A tyrosine on a loop of bacterial elongation factor P lies where both chains of an antibody Fv meet this target, offering a ring to lean on and a hydroxyl for hydrogen bonding.

Target sequence: MALANDLRKGMAIRYNKHPAIILEVQHRTPGNLRAFVQALIRYISTGKSAEVRFSSTEKVELVEITRQILEFSYTDYHGYHFLEPKTYETVSLQEDLVVSIKEYLTENLLVTVLKIEGSPVQIELPSSVNLKVIESPEGVRGDSTNNVLKPATLETGKVVHVPLFIKEGQAVKIDTRTGAYLGRAD

Starting Fv: VH: QVQLEQSGAEVKKPGSSVKVSCKASGPTDTGYYNSWVRQAPGQGLEWMGRIFINSGSTNYAQKFQGRVTFTADKSTATSYMELRSLKSEDTAVYYCARALGFNVPDILDVWGLGTTVTVSS VL: DIVMTQSPLSLPVIPGEPASISCRSSQSLVNRHGLNFLDWYLQKPGQSPQLLIYLASKRASGVPDRFSGSGSGTDFTLTISRVEAEDVGVYYCLQHLNKETLTFGGGTKLEIK

Modelled complex:
Amino acid sequence: MALANDLRKGMAIRYNKHPAIILEVQHRTPGNLRAFVQALIRYISTGKSAEVRFSSTEKVELVEITRQILEFSYTDYHGYHFLEPKTYETVSLQEDLVVSIKEYLTENLLVTVLKIEGSPVQIELPSSVNLKVIESPEGVRGDSTNNVLKPATLETGKVVHVPLFIKEGQAVKIDTRTGAYLGRAD
Amino acid sequence: QVQLEQSGAEVKKPGSSVKVSCKASGPTDTGYYNSWVRQAPGQGLEWMGRIFINSGSTNYAQKFQGRVTFTADKSTATSYMELRSLKSEDTAVYYCARALGFNVPDILDVWGLGTTVTVSS
Amino acid sequence: DIVMTQSPLSLPVIPGEPASISCRSSQSLVNRHGLNFLDWYLQKPGQSPQLLIYLASKRASGVPDRFSGSGSGTDFTLTISRVEAEDVGVYYCLQHLNKETLTFGGGTKLEIK
């Protein structure tokens, strides 16, 4: 437990039974009024933000939050296996943590595993990843000034839309938040 | 449990072509690899290459480059191996095999029963 | 190309006794993660090959625990702690470190004395 007056950006708290990260904090001391703390928080489970207000002396539950960088290695009957880069220790994660991001997983991809009180809860990808095109139809040049896109299947099985000049075998940069083509990788 | 069903035995003349099919039955994914492996009579196993069923993307062993073509029809979960310009040395059992996982394409978890191809004049 | 050498070529065994089969590669099969890209297959008489051991030491689904794999780098061993009659057949190792050039060992025939 901590006093609200001691809250800082980057701390994790439990608010209304849900873990959240403090994005911004303002300590307000109105003239002849009681001091308060106004915080912008983001709930970890939903990603939604909320503005909340605390009395400066209000007690707030702190939550231990840690991040572990892991490198993807392989999958088998038992799950998805990652390697801690310095110790080479294997960390195995189950399908339910990986399902939303597995279209971006390639050998050696570095991810960040978010842990709450020591337990993995979420995998954070880099903002972009490079993926090789394994199938795409040959592009046909148009006479239009519009950007014409074509489907491309990437090495992970993901389908994205790319410019007509992209060929099979080329690596492309993909936004991991939107799934969109960002440019050539090479 | 996935099972791989291969087409029946074939007798071919030298210089002709053969096309062997491999159909997955049971639970099927769109994101898996099939490999083709052959075995001549009394001999060991020889890897011919692999295909990614979802996209049709292929990798061929150098020995077969230019003579073999893999294709796939993902709507029927079927892959095909076509070997052209057949020689008597191509007499073998041809196996298809499914990879264990998407990034371990060469750990061959499930195998078909094999298709005997006999090349004789 | 990576050359795979198996020994012995033939291995007669008395049921109930242990057996070991060796596989040696011309280059290391370890990737940057410390995984050994070496698998073991059994082909029983008249049957298709079946996966026994993957990544040098991991048992495939349904494989009895009397089968174990060991070794690293260039030297690998498949061990059967107590041979049973249904274990007869030809054992193959496979290297797949090089994704473009996969090579099987020449095979080891296990047979009952």

Nothing here is measured: structures and outcomes alike are computed. Binder residues are marked HC (heavy chain) or LC (light chain) and numbered sequentially along each chain; unmarked residues belong to the target.

That tyrosine, Tyr77, follows a strand running from Glu71 to Asp76, which HC CDR3 and the light chain engage. HC CDR2 covers another patch around Ile134. Each variant is compared with the parent sequence, the best design so far.

Problem: HC Phe102 rests on Phe72, Thr75 and Leu105, while LC His33 hydrogen-bonds to Glu71, Ser73 and Asn108. What happens to predicted binding with HC F102L/LC H33S?

Solution: It gets weaker. The leucine lies against Thr156 instead, and the serine only grazes Glu71, Leu83 and Tyr88. Serine is probably too short for the old hydrogen bonds, though either mutation could be responsible.

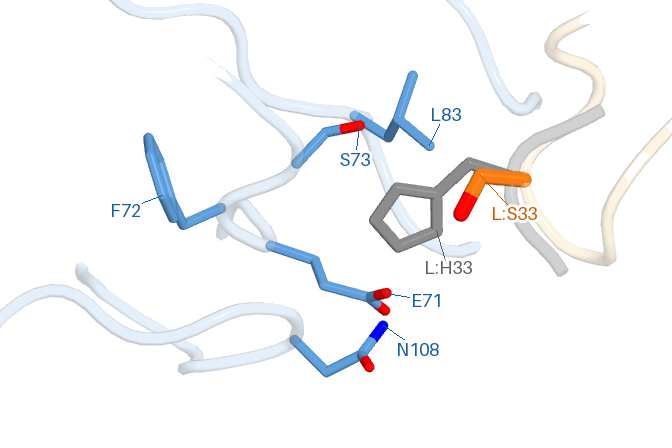
LC H33S, with the old side chain gray, the new one orange, and target residues including Glu71, Ser73 and Asn108 blue. Here and below, any dashes link polar atoms that lie close in one sampled model; the text follows the consensus of the predictions, so the two can differ.

Problem: HC Leu100 sits against Asp76 and Tyr77, and HC Phe102 against Phe72, Thr75 and Leu105. Would HC L100W/F102V be worth keeping?

Solution: No, predicted binding declines. Tryptophan adds Thr75 and valine shifts to Thr156. Although HC Val104 gains Tyr74, hydrogen bonds disappear from HC Asn103 to the Ser73 backbone and from HC Asp109 to Tyr77. The bulky ring may displace its loop.

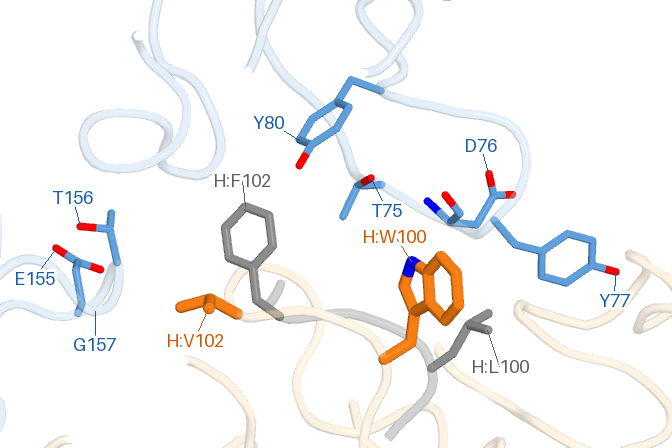
HC L100W/F102V near Thr75, Asp76, Tyr77 and Thr156.

Problem: HC Ser57 touches Ile134, and HC Asn103 touches Phe72 and hydrogen-bonds to the Ser73 and Thr75 backbone. Imagine a variant differing only by HC S57A/N103H. How would its affinity compare?

Solution: Predicted affinity is higher, and this becomes the parent sequence. Alanine stays on Ile134. Histidine nestles against Phe72, Thr75 and Leu105 and bonds to the Leu105 backbone, while HC Phe102 trades Phe72 and Thr75 for Thr156. This arrangement may fit better, but neither mutation can be credited alone.

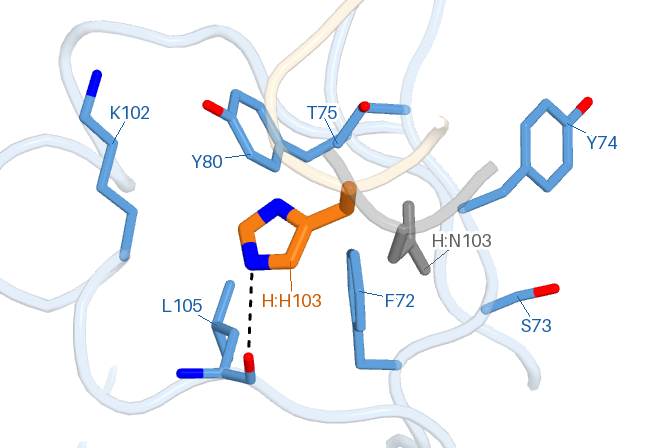
HC N103H among Phe72, Thr75 and Leu105.

Problem: HC Ala57 contacts Ile134, and HC Asp106 has no steady target partner. Would the HC A57S/D106F variant bind less well than the parent sequence?

Solution: Yes, less well, by prediction. Serine bonds to the Ile134 backbone and touches Glu135, phenylalanine finds no lasting contact, and LC Arg32 stops resting on Asn108. These contacts do not clearly explain the decline.

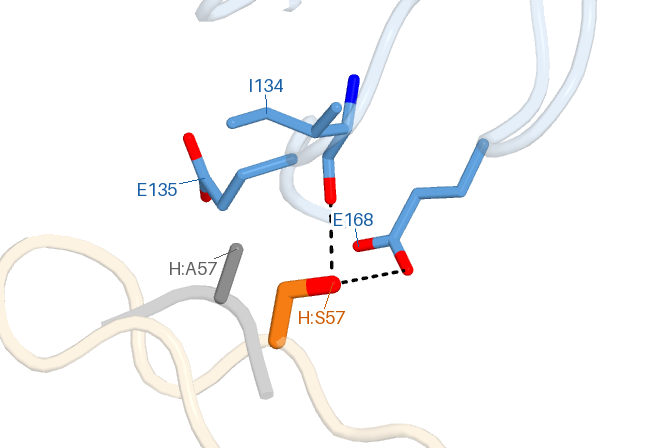
HC A57S beside Ile134 and Glu135.

Problem: HC Phe102 now leans on Thr156, while LC His33 bonds to Glu71 and Ser73 and touches Leu83. Would HC F102I/LC H33Q be expected to raise or lower binding?

Solution: Raise it, most likely, and both mutations join the parent sequence. Isoleucine keeps Thr156. Glutamine preserves the bonds to Glu71 and Ser73 and also reaches the Phe72 backbone. Its flexible amide, both donor and acceptor, may suit this strand, though isoleucine could contribute too.

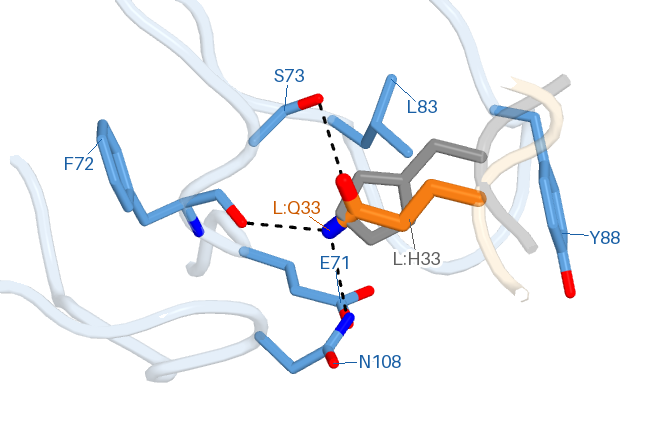
LC H33Q with Glu71, Phe72, Ser73 and Leu83.

Problem: HC His103 contacts Phe72 and Thr75 and bonds to the Lys102 and Leu105 backbone; LC Thr101 has no steady contact. Does HC H103N/LC T101Q compromise recognition?

Solution: No, predicted recognition is essentially unaffected, and the parent sequence stays. Asparagine bonds to the Ser73 backbone, HC Ile102 gains a backbone bond with Thr75, and glutamine remains unengaged. The new bonds may offset those lost.

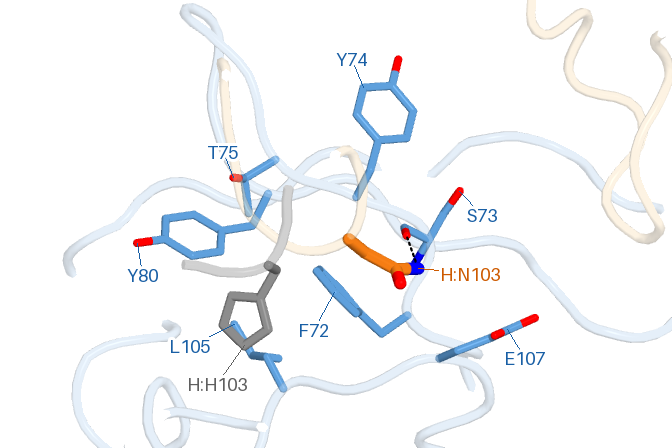
HC H103N near Phe72, Ser73, Tyr74 and Glu107.

Problem: Neither HC Gly31 nor LC Leu97 steadily touches the target. What happens to binding if we go with HC G31K/LC L97Y?

Solution: It is predicted to improve, and both mutations are carried forward. Lysine forms a salt bridge with Glu103 and bonds to the Gly157 backbone, while tyrosine makes no stable contact. LC Asn31 loses its bond to Glu107, and LC Gln33 its bond to Glu71. The new charge pair plausibly outweighs these losses, but it is not tested alone.

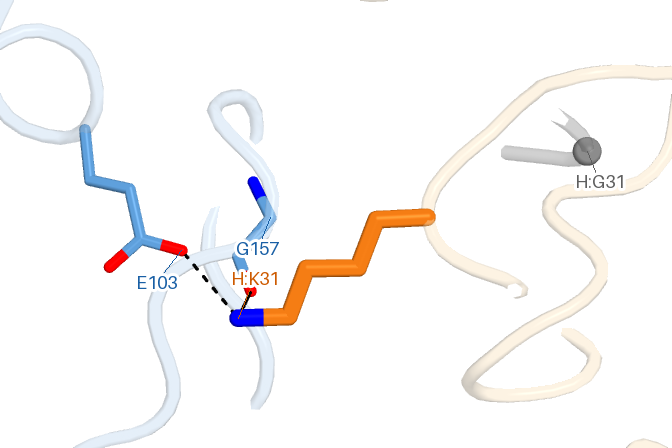
HC G31K with Glu103 and Gly157, the old binder laid onto the new pose.

Problem: HC Tyr33 brushes Ile134 and Glu155, and HC His103 lies against Phe72, Thr75 and Leu105. If HC Y33F/H103N were adopted, would it be worth keeping?

Solution: Not especially; computed binding barely changes, so it is set aside. Phenylalanine settles on Ile134. Asparagine retains Phe72 and histidine's bonds to the Lys102 and Leu105 backbone, suggesting that a ring is dispensable here.

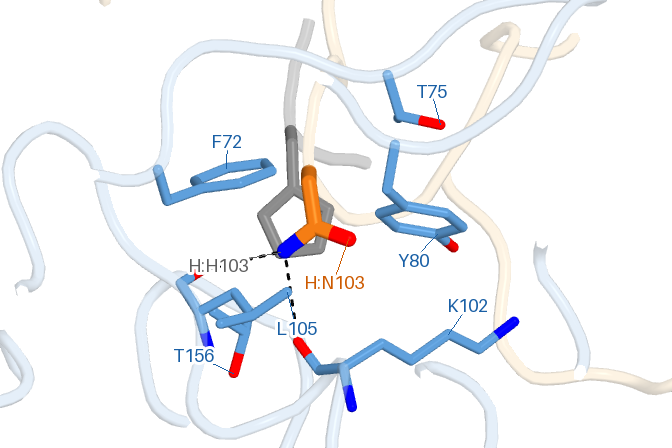
HC H103N beside Phe72, Lys102 and Leu105.

Problem: HC Ile102 touches Thr156, and LC Gln33 bonds to Ser73, Asn108 and the Phe72 backbone. Picture the parent sequence with HC I102N/LC Q33V. How would affinity compare?

Solution: Predicted affinity is far lower. Asparagine hardly reaches Thr156, and valine keeps only Leu83. Valine's side chain cannot hydrogen-bond and asparagine offers little nonpolar surface, so both may mismatch their surroundings.

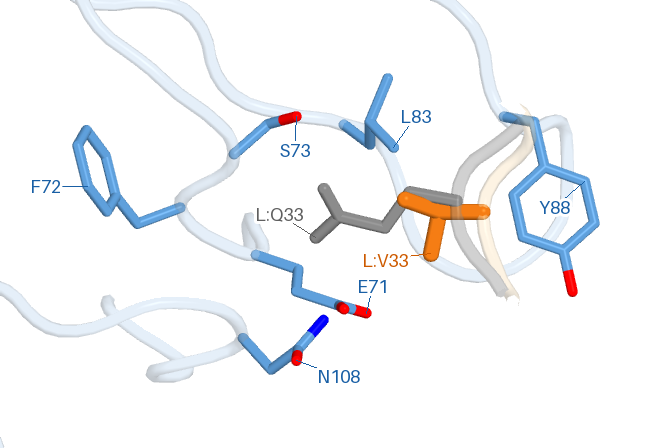
LC Q33V facing Phe72, Ser73, Leu83 and Asn108.

Problem: HC Ala57 meets Ile134 and Glu135, and HC Leu100 meets Asp76 and Tyr77. Would HC A57I/L100V bind less well?

Solution: Yes, much less well in the model. Isoleucine keeps only Ile134, valine just skims Tyr77, HC Ser55 leaves Thr153, and LC Ala60 leaves Tyr77. Extra bulk at one patch and shorter reach at the other may unseat the binder.

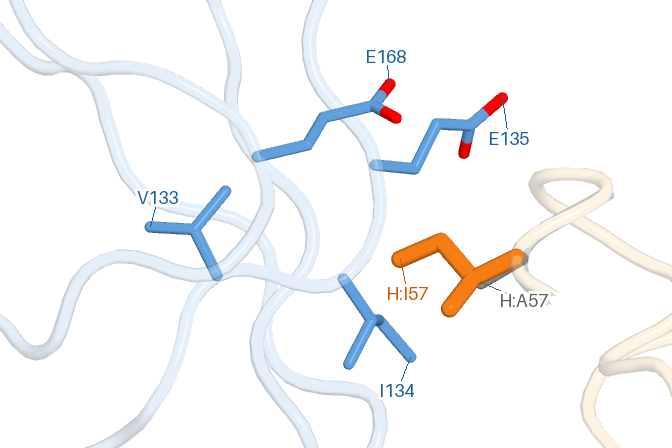
HC A57I near Ile134 and Glu135, the old binder laid onto the new pose.

Problem: HC Ile102 rests on Thr156, and HC His103 on Phe72, Thr75 and Leu105. Does HC I102V/H103N compromise recognition?

Solution: No, modelled recognition is about the same, and the parent sequence stands. Valine holds Thr156, while asparagine touches Phe72 and bonds to the Leu105 backbone. The smaller residues apparently preserve enough of each role.

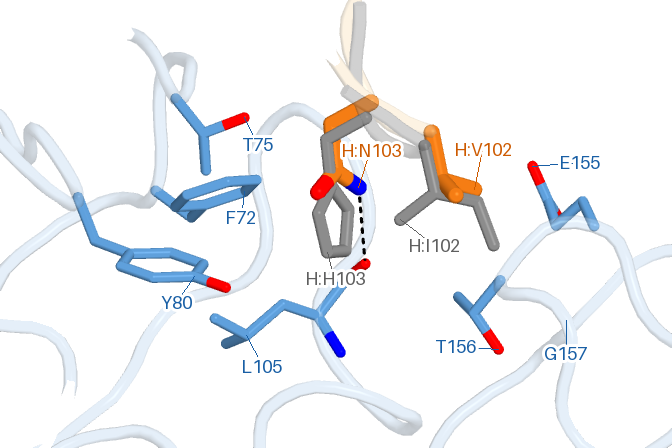
HC I102V/H103N with Phe72, Leu105 and Thr156.

Problem: HC Leu100 covers Asp76 and Tyr77, and LC Leu55 touches Tyr74. Should we expect HC L100A/LC L55I to raise or lower binding?

Solution: Lower it sharply, the prediction says. Neither replacement keeps a steady contact. Alanine is probably too short, and isoleucine, which branches nearer the backbone than leucine, may be poorly shaped to reach Tyr74.

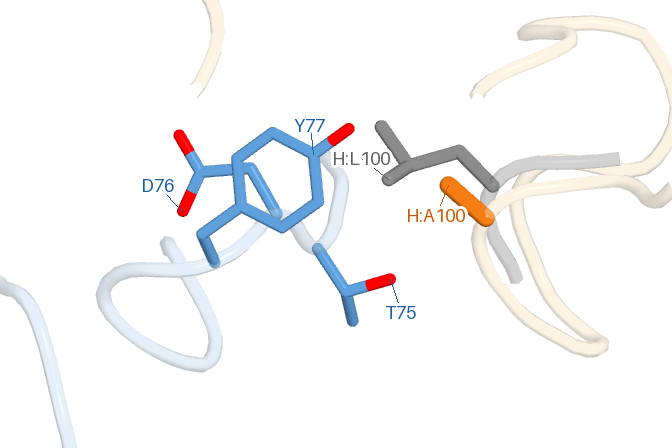
HC L100A opposite Thr75, Asp76 and Tyr77.

Problem: HC Ser55 touches Glu135 and Thr153, while the framework residue LC Tyr54 bonds to Asp76 and leans on Tyr77. What happens to binding with HC S55N/LC Y54W?

Solution: Predicted binding gets far weaker. The variant cannot be placed reliably on the target, so contacts offer no explanation. Exchanging tyrosine's hydroxyl for a larger ring is one possible cause.

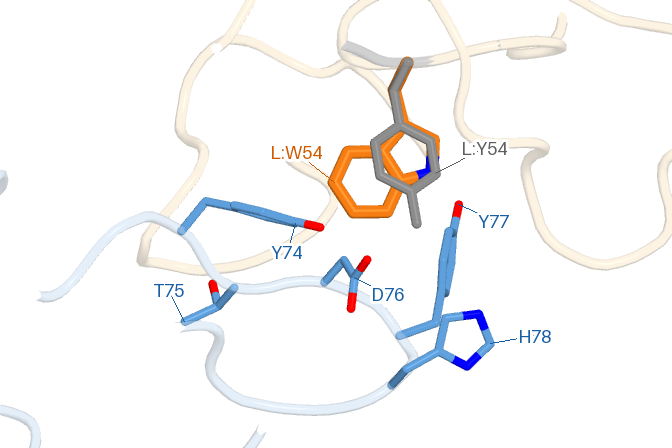
LC Y54W near Asp76 and Tyr77, the variant laid onto the earlier design's pose.

Problem: HC Leu100 contacts Asp76 and Tyr77, and LC Lys58 lies along Tyr74 and hydrogen-bonds to it. Would HC L100V/LC K58F be worth adopting?

Solution: No, computed binding declines. Both replacements touch the same partners, but phenylalanine cannot supply the hydrogen bond, LC Ala60 leaves Tyr77, and HC Lys31 loses its Gly157 bond. A looser hold on the tyrosines may be the cost.

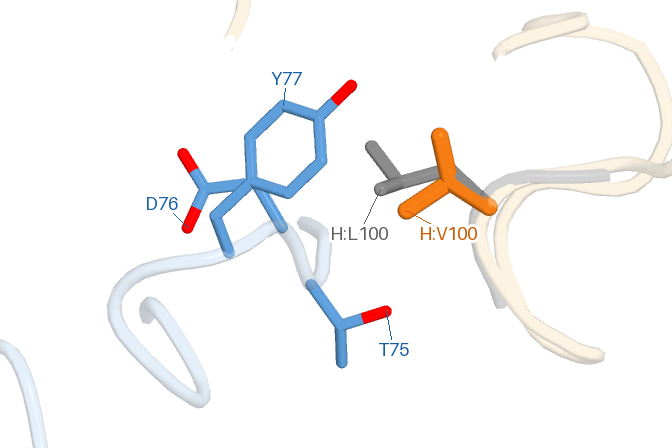
HC L100V beside Asp76 and Tyr77.

Problem: HC Phe52 spans Ile134, Thr153 and Gly157, and HC Leu100 meets Asp76 and Tyr77. Imagine making only HC F52Y/L100I. How would affinity compare?

Solution: It is predicted to be lower. Isoleucine keeps its partners, but tyrosine retains only Gly157, and HC Ile102 leaves Thr156. Despite new hydrogen bonds elsewhere, the added hydroxyl or altered branching may disturb the nonpolar fit.

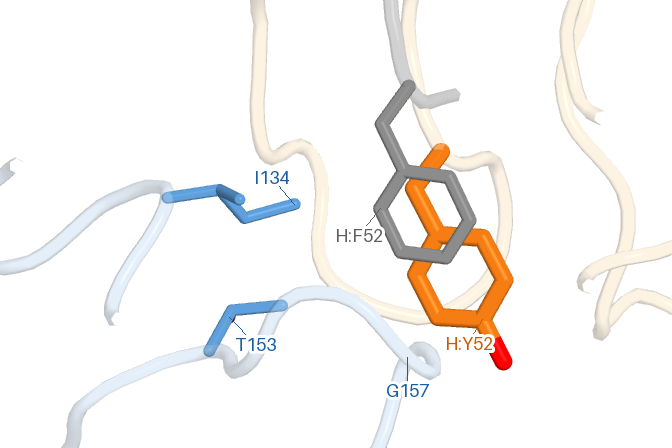
HC F52Y with Ile134, Thr153 and Gly157.

Problem: HC His103 touches Phe72 and Thr75 and bonds to the Lys102 and Leu105 backbone; LC Lys58 bonds to Tyr74. Would HC H103K/LC K58Y bind less well?

Solution: Yes, far less well, as modelled. Tyrosine still bonds to Tyr74, while the new lysine loses Thr75 and the Leu105 backbone bond. A charge may be unwelcome beside Phe72 and Leu105, though the contacts hardly explain so large a drop.

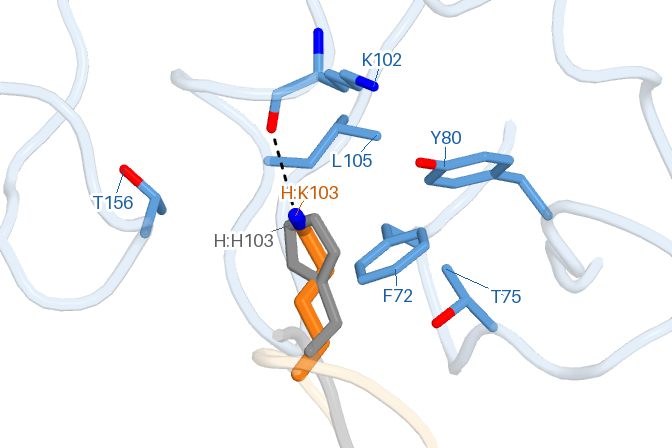
HC H103K among Phe72, Thr75, Lys102 and Leu105.

The best design overall carries HC G31K/S57A/F102I/N103H and LC H33Q/L97Y. It is predicted to bind far better than the start, with moderate confidence in its modelled interface.

Final sequence: VH: QVQLEQSGAEVKKPGSSVKVSCKASGPTDTKYYNSWVRQAPGQGLEWMGRIFINSGATNYAQKFQGRVTFTADKSTATSYMELRSLKSEDTAVYYCARALGIHVPDILDVWGLGTTVTVSS VL: DIVMTQSPLSLPVIPGEPASISCRSSQSLVNRQGLNFLDWYLQKPGQSPQLLIYLASKRASGVPDRFSGSGSGTDFTLTISRVEAEDVGVYYCLQHYNKETLTFGGGTKLEIK

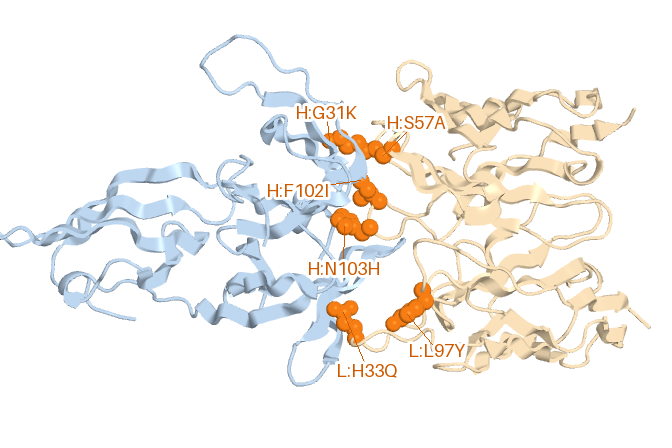
The final complex, with the target pale blue, the binder pale orange, and side chains that differ from the start as orange spheres.

Because the mutations come in pairs, preferences at single positions are inferences. Around Tyr74, Asp76 and Tyr77, the predictions favor leucines at HC 100 and LC 55, with hydrogen bonds from LC Tyr54, LC Lys58 and HC Asp109. Near Glu71 and Ser73, they favor LC Arg32 for its charge and a long polar side chain, glutamine, at LC 33. Elsewhere they favor HC Lys31 opposite Glu103, HC Phe52 and a small HC Ala57 on Ile134, nonpolar isoleucine or valine at HC 102, and histidine or asparagine at HC 103 to bond with the target backbone.

The predictions discourage replacing HC Leu100, since every variant doing so fares worse. They also count against variants with a short residue at LC 33, a polar one at HC 102, lysine at HC 103, tryptophan at LC 54 or an aromatic ring at LC 58.